Biochemist: The target is a DUF3168 domain-containing protein from Corynebacterium.

Target sequence: MTPTYGTLREDLARHLASNGLAQWAPTGIYKKFTPPAVYLGVLPDEAGPSIGLAVYHFGTEDTVQQDTGTPRIRVQLRIKGTRDPRYASRIADDVYQLLHERTNYQLDNGVSVLRSARVLTYEERDEASVYHRVESYEFVVNPN

Starting binder: RPIRMADLRGTRVVVLLSPKGRILDIFDLGPADAAALARGPKPPGSRVVRVDELTPAQRAQVERIVAANERR

Here is the predicted structure of the unmutated complex.
Amino acid sequence: MTPTYGTLREDLARHLASNGLAQWAPTGIYKKFTPPAVYLGVLPDEAGPSIGLAVYHFGTEDTVQQDTGTPRIRVQLRIKGTRDPRYASRIADDVYQLLHERTNYQLDNGVSVLRSARVLTYEERDEASVYHRVESYEFVVNPN
Amino acid sequence: RPIRMADLRGTRVVVLLSPKGRILDIFDLGPADAAALARGPKPPGSRVVRVDELTPAQRAQVERIVAANERR
């Protein structure tokens, strides 16, 4: 993963927060978990409802379906809810409305997005019986 | 576009597994992108495998996820 895409997670965290779907503290320290706290990467086991943002893939030269020179990034949102599966599902649906099939927008104080779409979604129950929605989005961003 | 059941018969779909073999994510990638994923940041002990490298139980879980996504 290159430095150019290192800010995407923070930009998305701010974007989610500005739209009321989450809270974002650059320090990663939270007193409350309403709305869900954002973490860059792995979710702490003891955290309340939260969203983990991970970037696994940066599409490059080997993709014949991709516009030349237009970076493509897979962002996974792990939405940790409660023991009630509806909590994580509602947040996931709100994120879907915000991001799915959206074009030509700027993340809050951040990178310009040519398009974004959810490409995979599923529900998972962890060992503490907390429900997660795992949501993979593909972002096509404007290079510099 | 979302991954479809037909894509599982090809060679582009790879799966990210946890150390215990749980499905973490599913990707439709070309070979260079799959290799880059395998080398890049990911949860400790996780690994990237092709669909033909999955156990029958893992394959069934992948198929369930993809089928549910196709209906959306």

Structural biologist: All structures here are computed, and each change in binding reflects a model's assessment of that variant's interface, not a measurement.

Biochemist: The first candidate makes two binder mutations, I26->F and L37->V. What do the original residues touch?

Structural biologist: I26, in the second strand, rests against target L120 and makes a backbone hydrogen bond to target R74. L37, in the first helix, meets target Y56. The pair is predicted to weaken binding, and the binder cannot be placed reliably. Phenylalanine may be too bulky or valine too short.

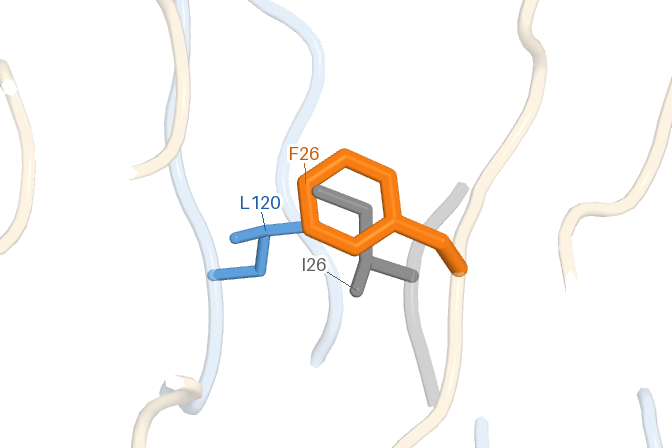
I26->F near target L120, with the old side chain gray, the new one orange and target residues blue. Dashes in these pictures mark polar contacts in a single prediction; the text follows the consensus of the predictions, so the two can differ.

Biochemist: What about N69->Y, in the second helix?

Structural biologist: N69 lies against target L120 and T121, hydrogen bonding to the T121 backbone. Predicted binding weakens, with no dependable pose. A large ring probably cannot reproduce the small amide's bond.

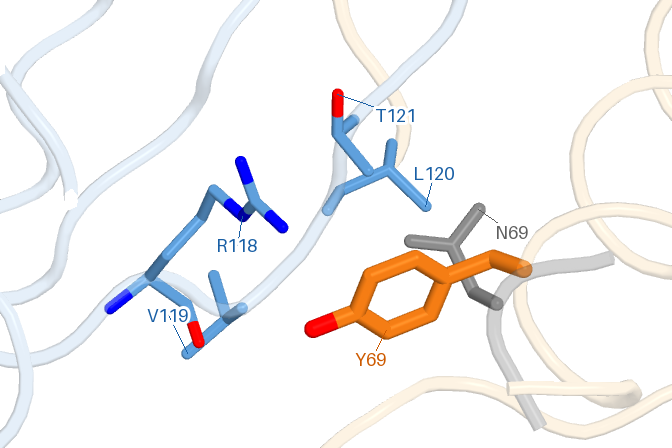
N69->Y with target R118, V119, L120 and T121.

Biochemist: And I26->P with P43->A?

Structural biologist: I26 contacts target R74 and L120, while the loop residue P43 touches target Y56. This candidate is predicted to weaken binding, and its placement is uncertain. Proline lacks the backbone NH used in strand pairing, a plausible cause, though P43->A may contribute.

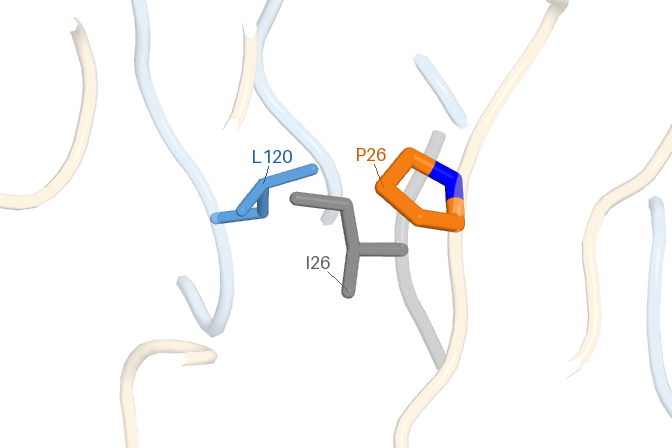
I26->P beside target L120.

Biochemist: What happens with D25->H?

Structural biologist: This strand aspartate sits against target Y56, forms a salt bridge with R74, and hydrogen bonds to Q76 and S136. The mutation is expected to weaken binding. No trustworthy pose emerges, presumably because histidine lacks the charge and shape that network needs.

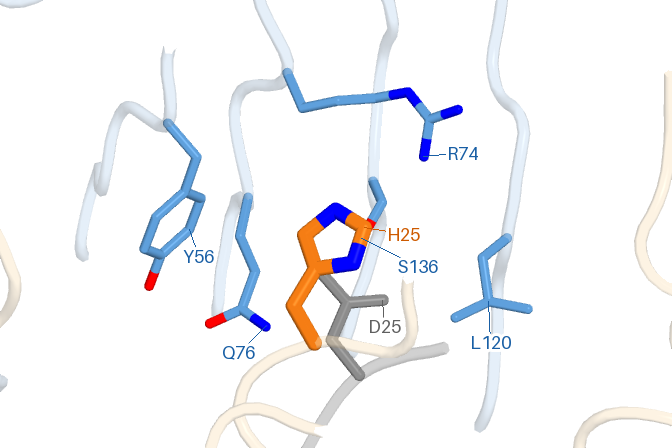
D25->H among target Y56, R74, Q76, L120 and S136.

Biochemist: How does A68->E fare?

Structural biologist: A68, in the second helix, has no lasting target contact. Glutamate is predicted to strengthen binding and enters the working design. It forms a salt bridge with target R133, apparently reaching a positive charge that alanine leaves unused.

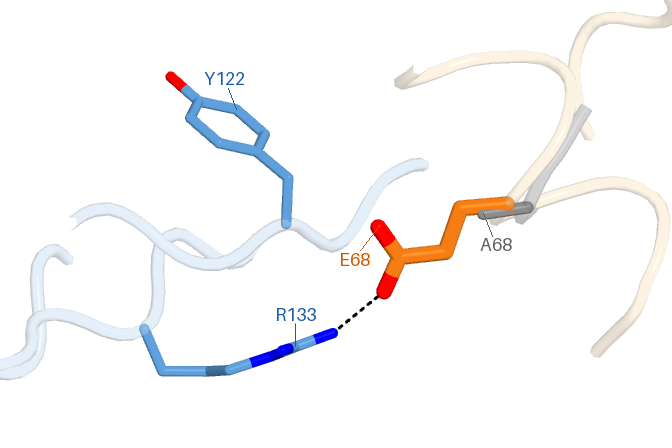
A68->E with target Y122 and R133.

Biochemist: What if I26->V is combined with E68->A?

Structural biologist: I26 touches target L120 and R74, and E68 pairs with target R133. Together the mutations are predicted to weaken binding, so E68 stays. Valine keeps isoleucine's contacts, but the salt bridge disappears. That loss could suffice, leaving valine's own effect unknown.

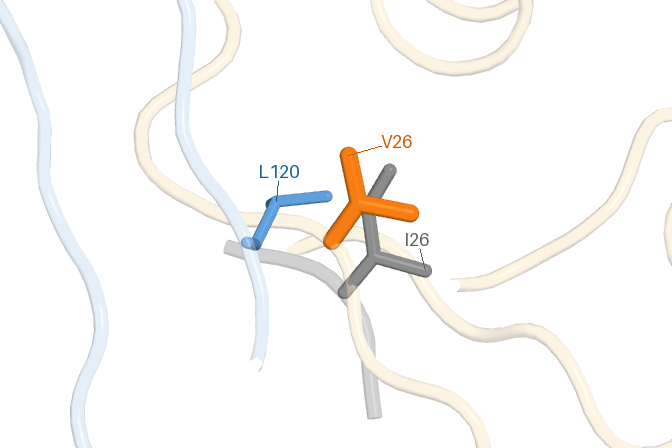
I26->V next to target L120.

Biochemist: What about P2->Q and A6->P, in the N-terminal loop?

Structural biologist: P2 grazes target V119, and A6 has no consistent partner. The pair is predicted to strengthen binding greatly, and both join the working design. Q2 only brushes target R115, but P6 settles against V119, and binder I3 gains target R115, S116 and A117. Moving the proline may shape the loop to follow this strand, although neither mutation can be credited alone.

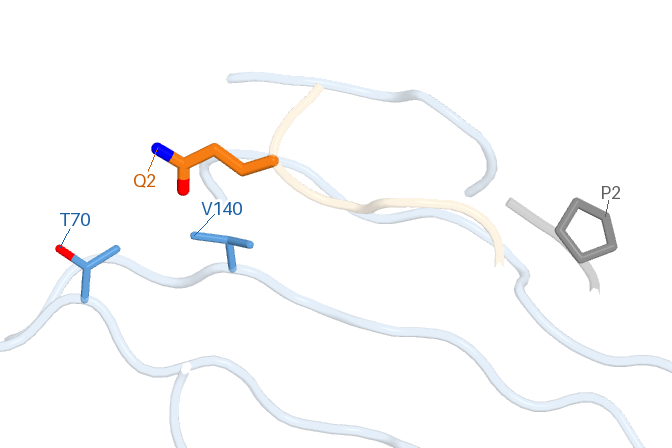
P2->Q with target T70 and V140, the old binder overlaid on the new pose.

Biochemist: And V62->L, in the second helix?

Structural biologist: V62 makes no regular contact with the target. Predicted binding strengthens, and the working design takes L62. Leucine makes no such contact either, and binder P43 loses target Y56, so the contacts don't explain the gain. Leucine's greater preference for helices might help.

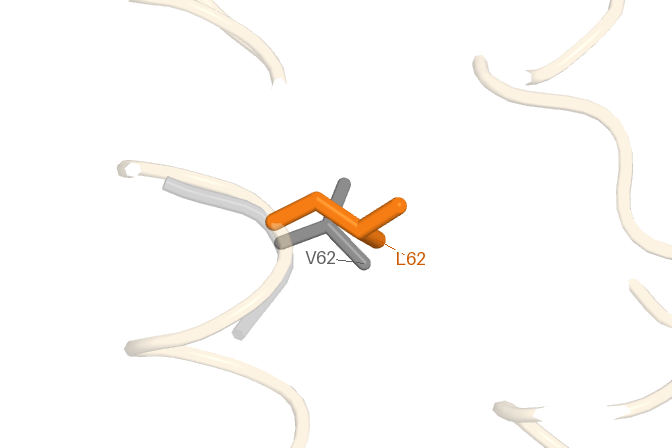
V62->L, with no target residue close enough to draw.

Biochemist: What comes of I3->D with L37->I?

Structural biologist: I3 nestles among target R115, S116, A117, E138 and V140, while L37 meets target Y56. The prediction is much weaker binding. D3 has no stable contact, I37 merely skims target H57, and binder M5 loses target V119. A carboxylate near E138 and V140 may dislodge the loop, though the helix mutation could also matter.

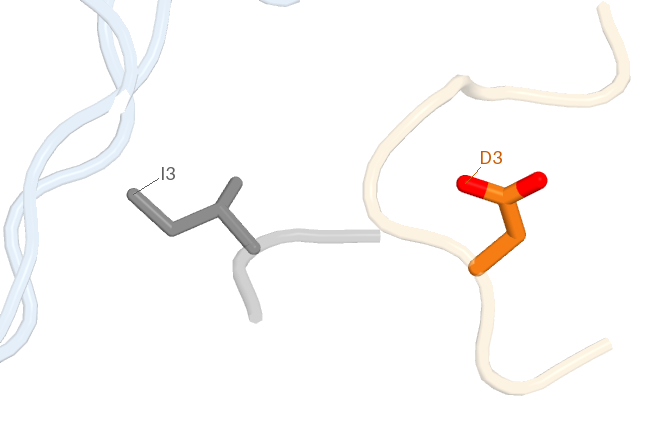
I3->D, the old binder overlaid on the new pose, with no target residue close enough to draw.

Biochemist: How about M5->L?

Structural biologist: M5, in the N-terminal loop, leans on target V119. Leucine is predicted to weaken binding sharply. It loses that contact, and binder I3 leaves target R115, S116 and A117. Methionine's flexible, unbranched chain seems to help seat the whole loop.

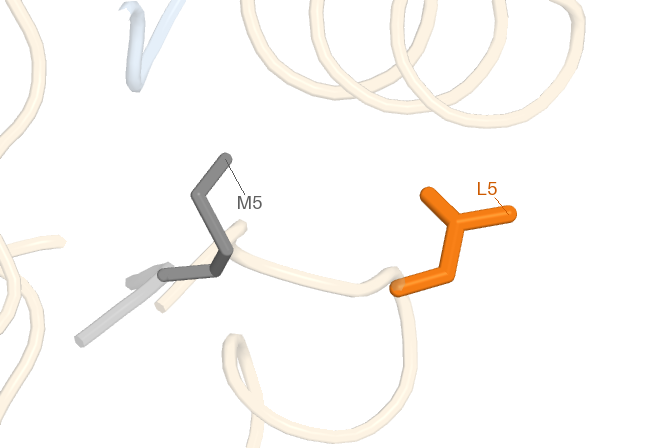
M5->L, the old binder overlaid on the new pose, with no target residue near enough to show.

Biochemist: And L16->F, in the first strand?

Structural biologist: L16 rests on target Y56. This mutation is expected to weaken binding. F16 still reaches Y56, but binder L37 no longer does, suggesting that the ring crowds out its neighbor.

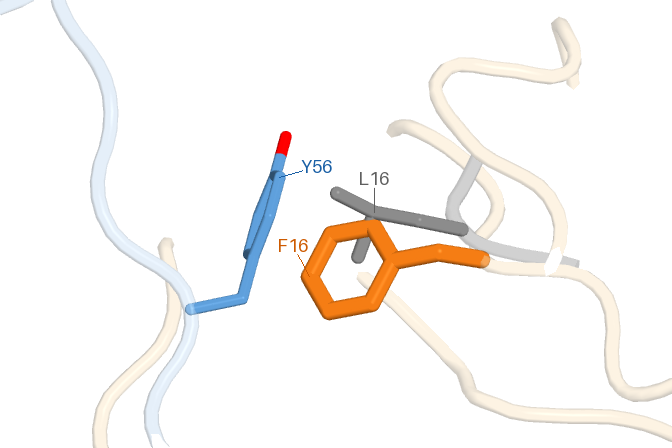
L16->F beside target Y56.

Biochemist: What does I26->Q do?

Structural biologist: I26 supplies the backbone bond to target R74 and a nonpolar contact with L120. Glutamine is predicted to weaken binding substantially, with no reliable pose. A polar side chain probably suits the leucine surface poorly, and it lacks isoleucine's strand-favoring branch.

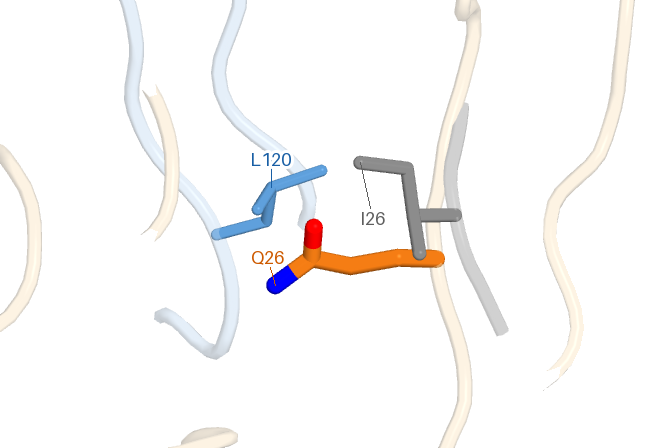
I26->Q near target L120.

Biochemist: What about D33->H together with Q61->H?

Structural biologist: D33, in the first helix, lightly touches target F58, G59 and R72. Binder Q61, in the second, brushes target E124. Predicted binding is far weaker. H33 hydrogen bonds to the target T60 backbone and meets target E61, H61 still grazes E124, and binder P43 regains target Y56. These contacts don't explain the drop, though losing negative charge near R72 might contribute.

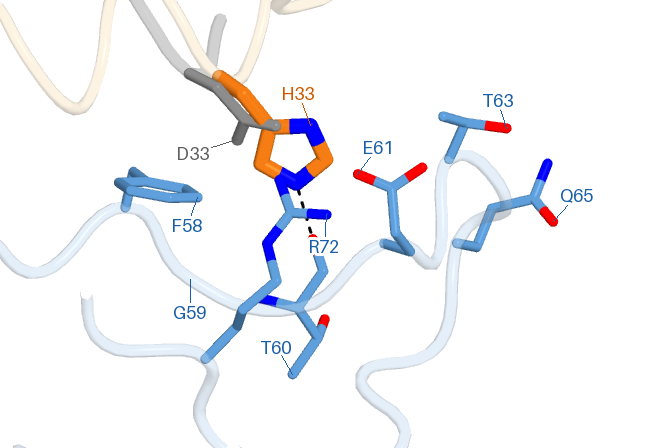
D33->H with nearby target residues including F58, T60, E61 and R72.

Biochemist: And D33->L alone?

Structural biologist: Starting from the same light contacts with target F58, G59 and R72, it is predicted to weaken binding. Leucine lies against target E61 instead. Both replacements remove the acid, which hints that its charge is useful here.

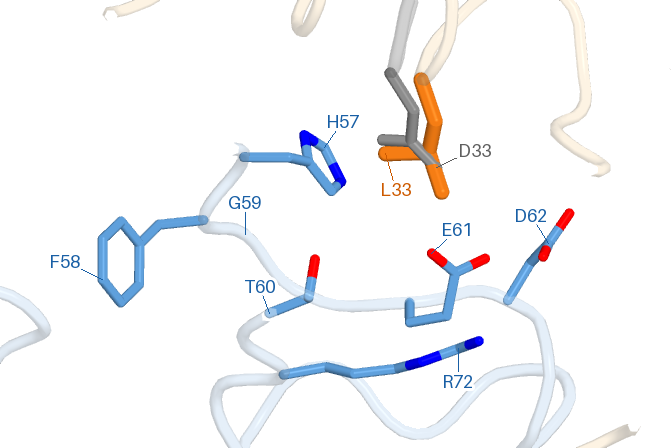
D33->L along target H57 through D62, with R72.

Biochemist: How does I23->F turn out?

Structural biologist: The loop residue I23 makes a backbone hydrogen bond to target Y122. A large weakening of binding is predicted. F23 keeps the bond and adds contact with target L120 and Y122. However, binder I3 trades target R115 and S116 for V119, and binder M5 slides from V119 to L120. The ring apparently gains local contact by displacing the N-terminal loop.

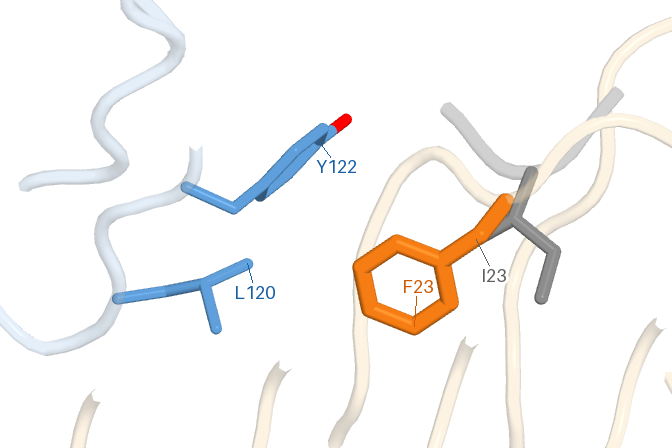
I23->F with target L120 and Y122.

Biochemist: What about P6->A with D25->E?

Structural biologist: P6 sits against target V119. D25 engages target Y56, R74, Q76 and S136. This candidate is predicted to weaken binding considerably. A6 loses V119, and binder I3 loses target R115, S116 and A117, although binder R72 picks up target T121. E25 keeps its partners except Q76. A looser loop and an overlong acid are both plausible causes.

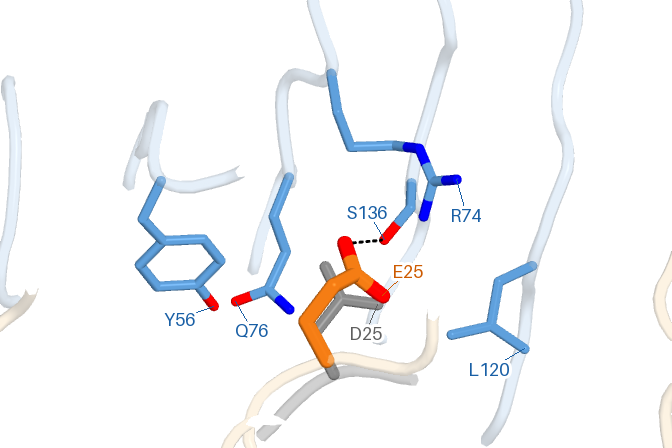
D25->E among target Y56, R74, Q76, L120 and S136.

Biochemist: Which design is best overall?

Structural biologist: The one carrying P2->Q, A6->P, V62->L and A68->E. It has a confidently modelled interface and is predicted to bind far more strongly than the start.

Final binder: RQIRMPDLRGTRVVVLLSPKGRILDIFDLGPADAAALARGPKPPGSRVVRVDELTPAQRAQLERIVAENERR

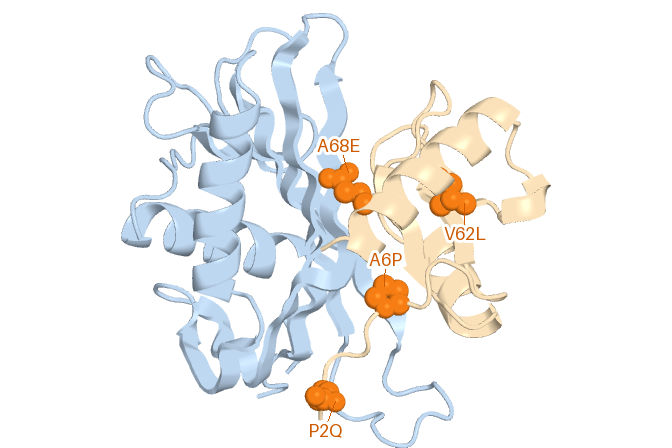
The final complex, with the target pale blue, the binder pale orange and the changed side chains as orange spheres.

Biochemist: So what does this target want from a binder?

Structural biologist: The predictions favor binder residues 23 to 26 making backbone bonds to target Y122, Q76 and R74. Position 25 suits a short acid facing target R74, Q76 and S136, and position 26 a branched hydrophobe against L120. Binder L16, F27 and L37 cover target Y56.

In the second helix, they favor leucine at 62, glutamate at 68 for target R133, and asparagine at 69 for the target T121 backbone. At the N-terminus, they favor hydrophobic I3, flexible M5 and rigid P6 along target R115 to V119.

They disfavor aromatic rings at binder positions 16, 23 and 69, a polar side chain at 26, and removing the acids at 25 or 33. Mutations that pull I3 from its patch consistently come with much weaker predicted binding, even when they add contacts elsewhere.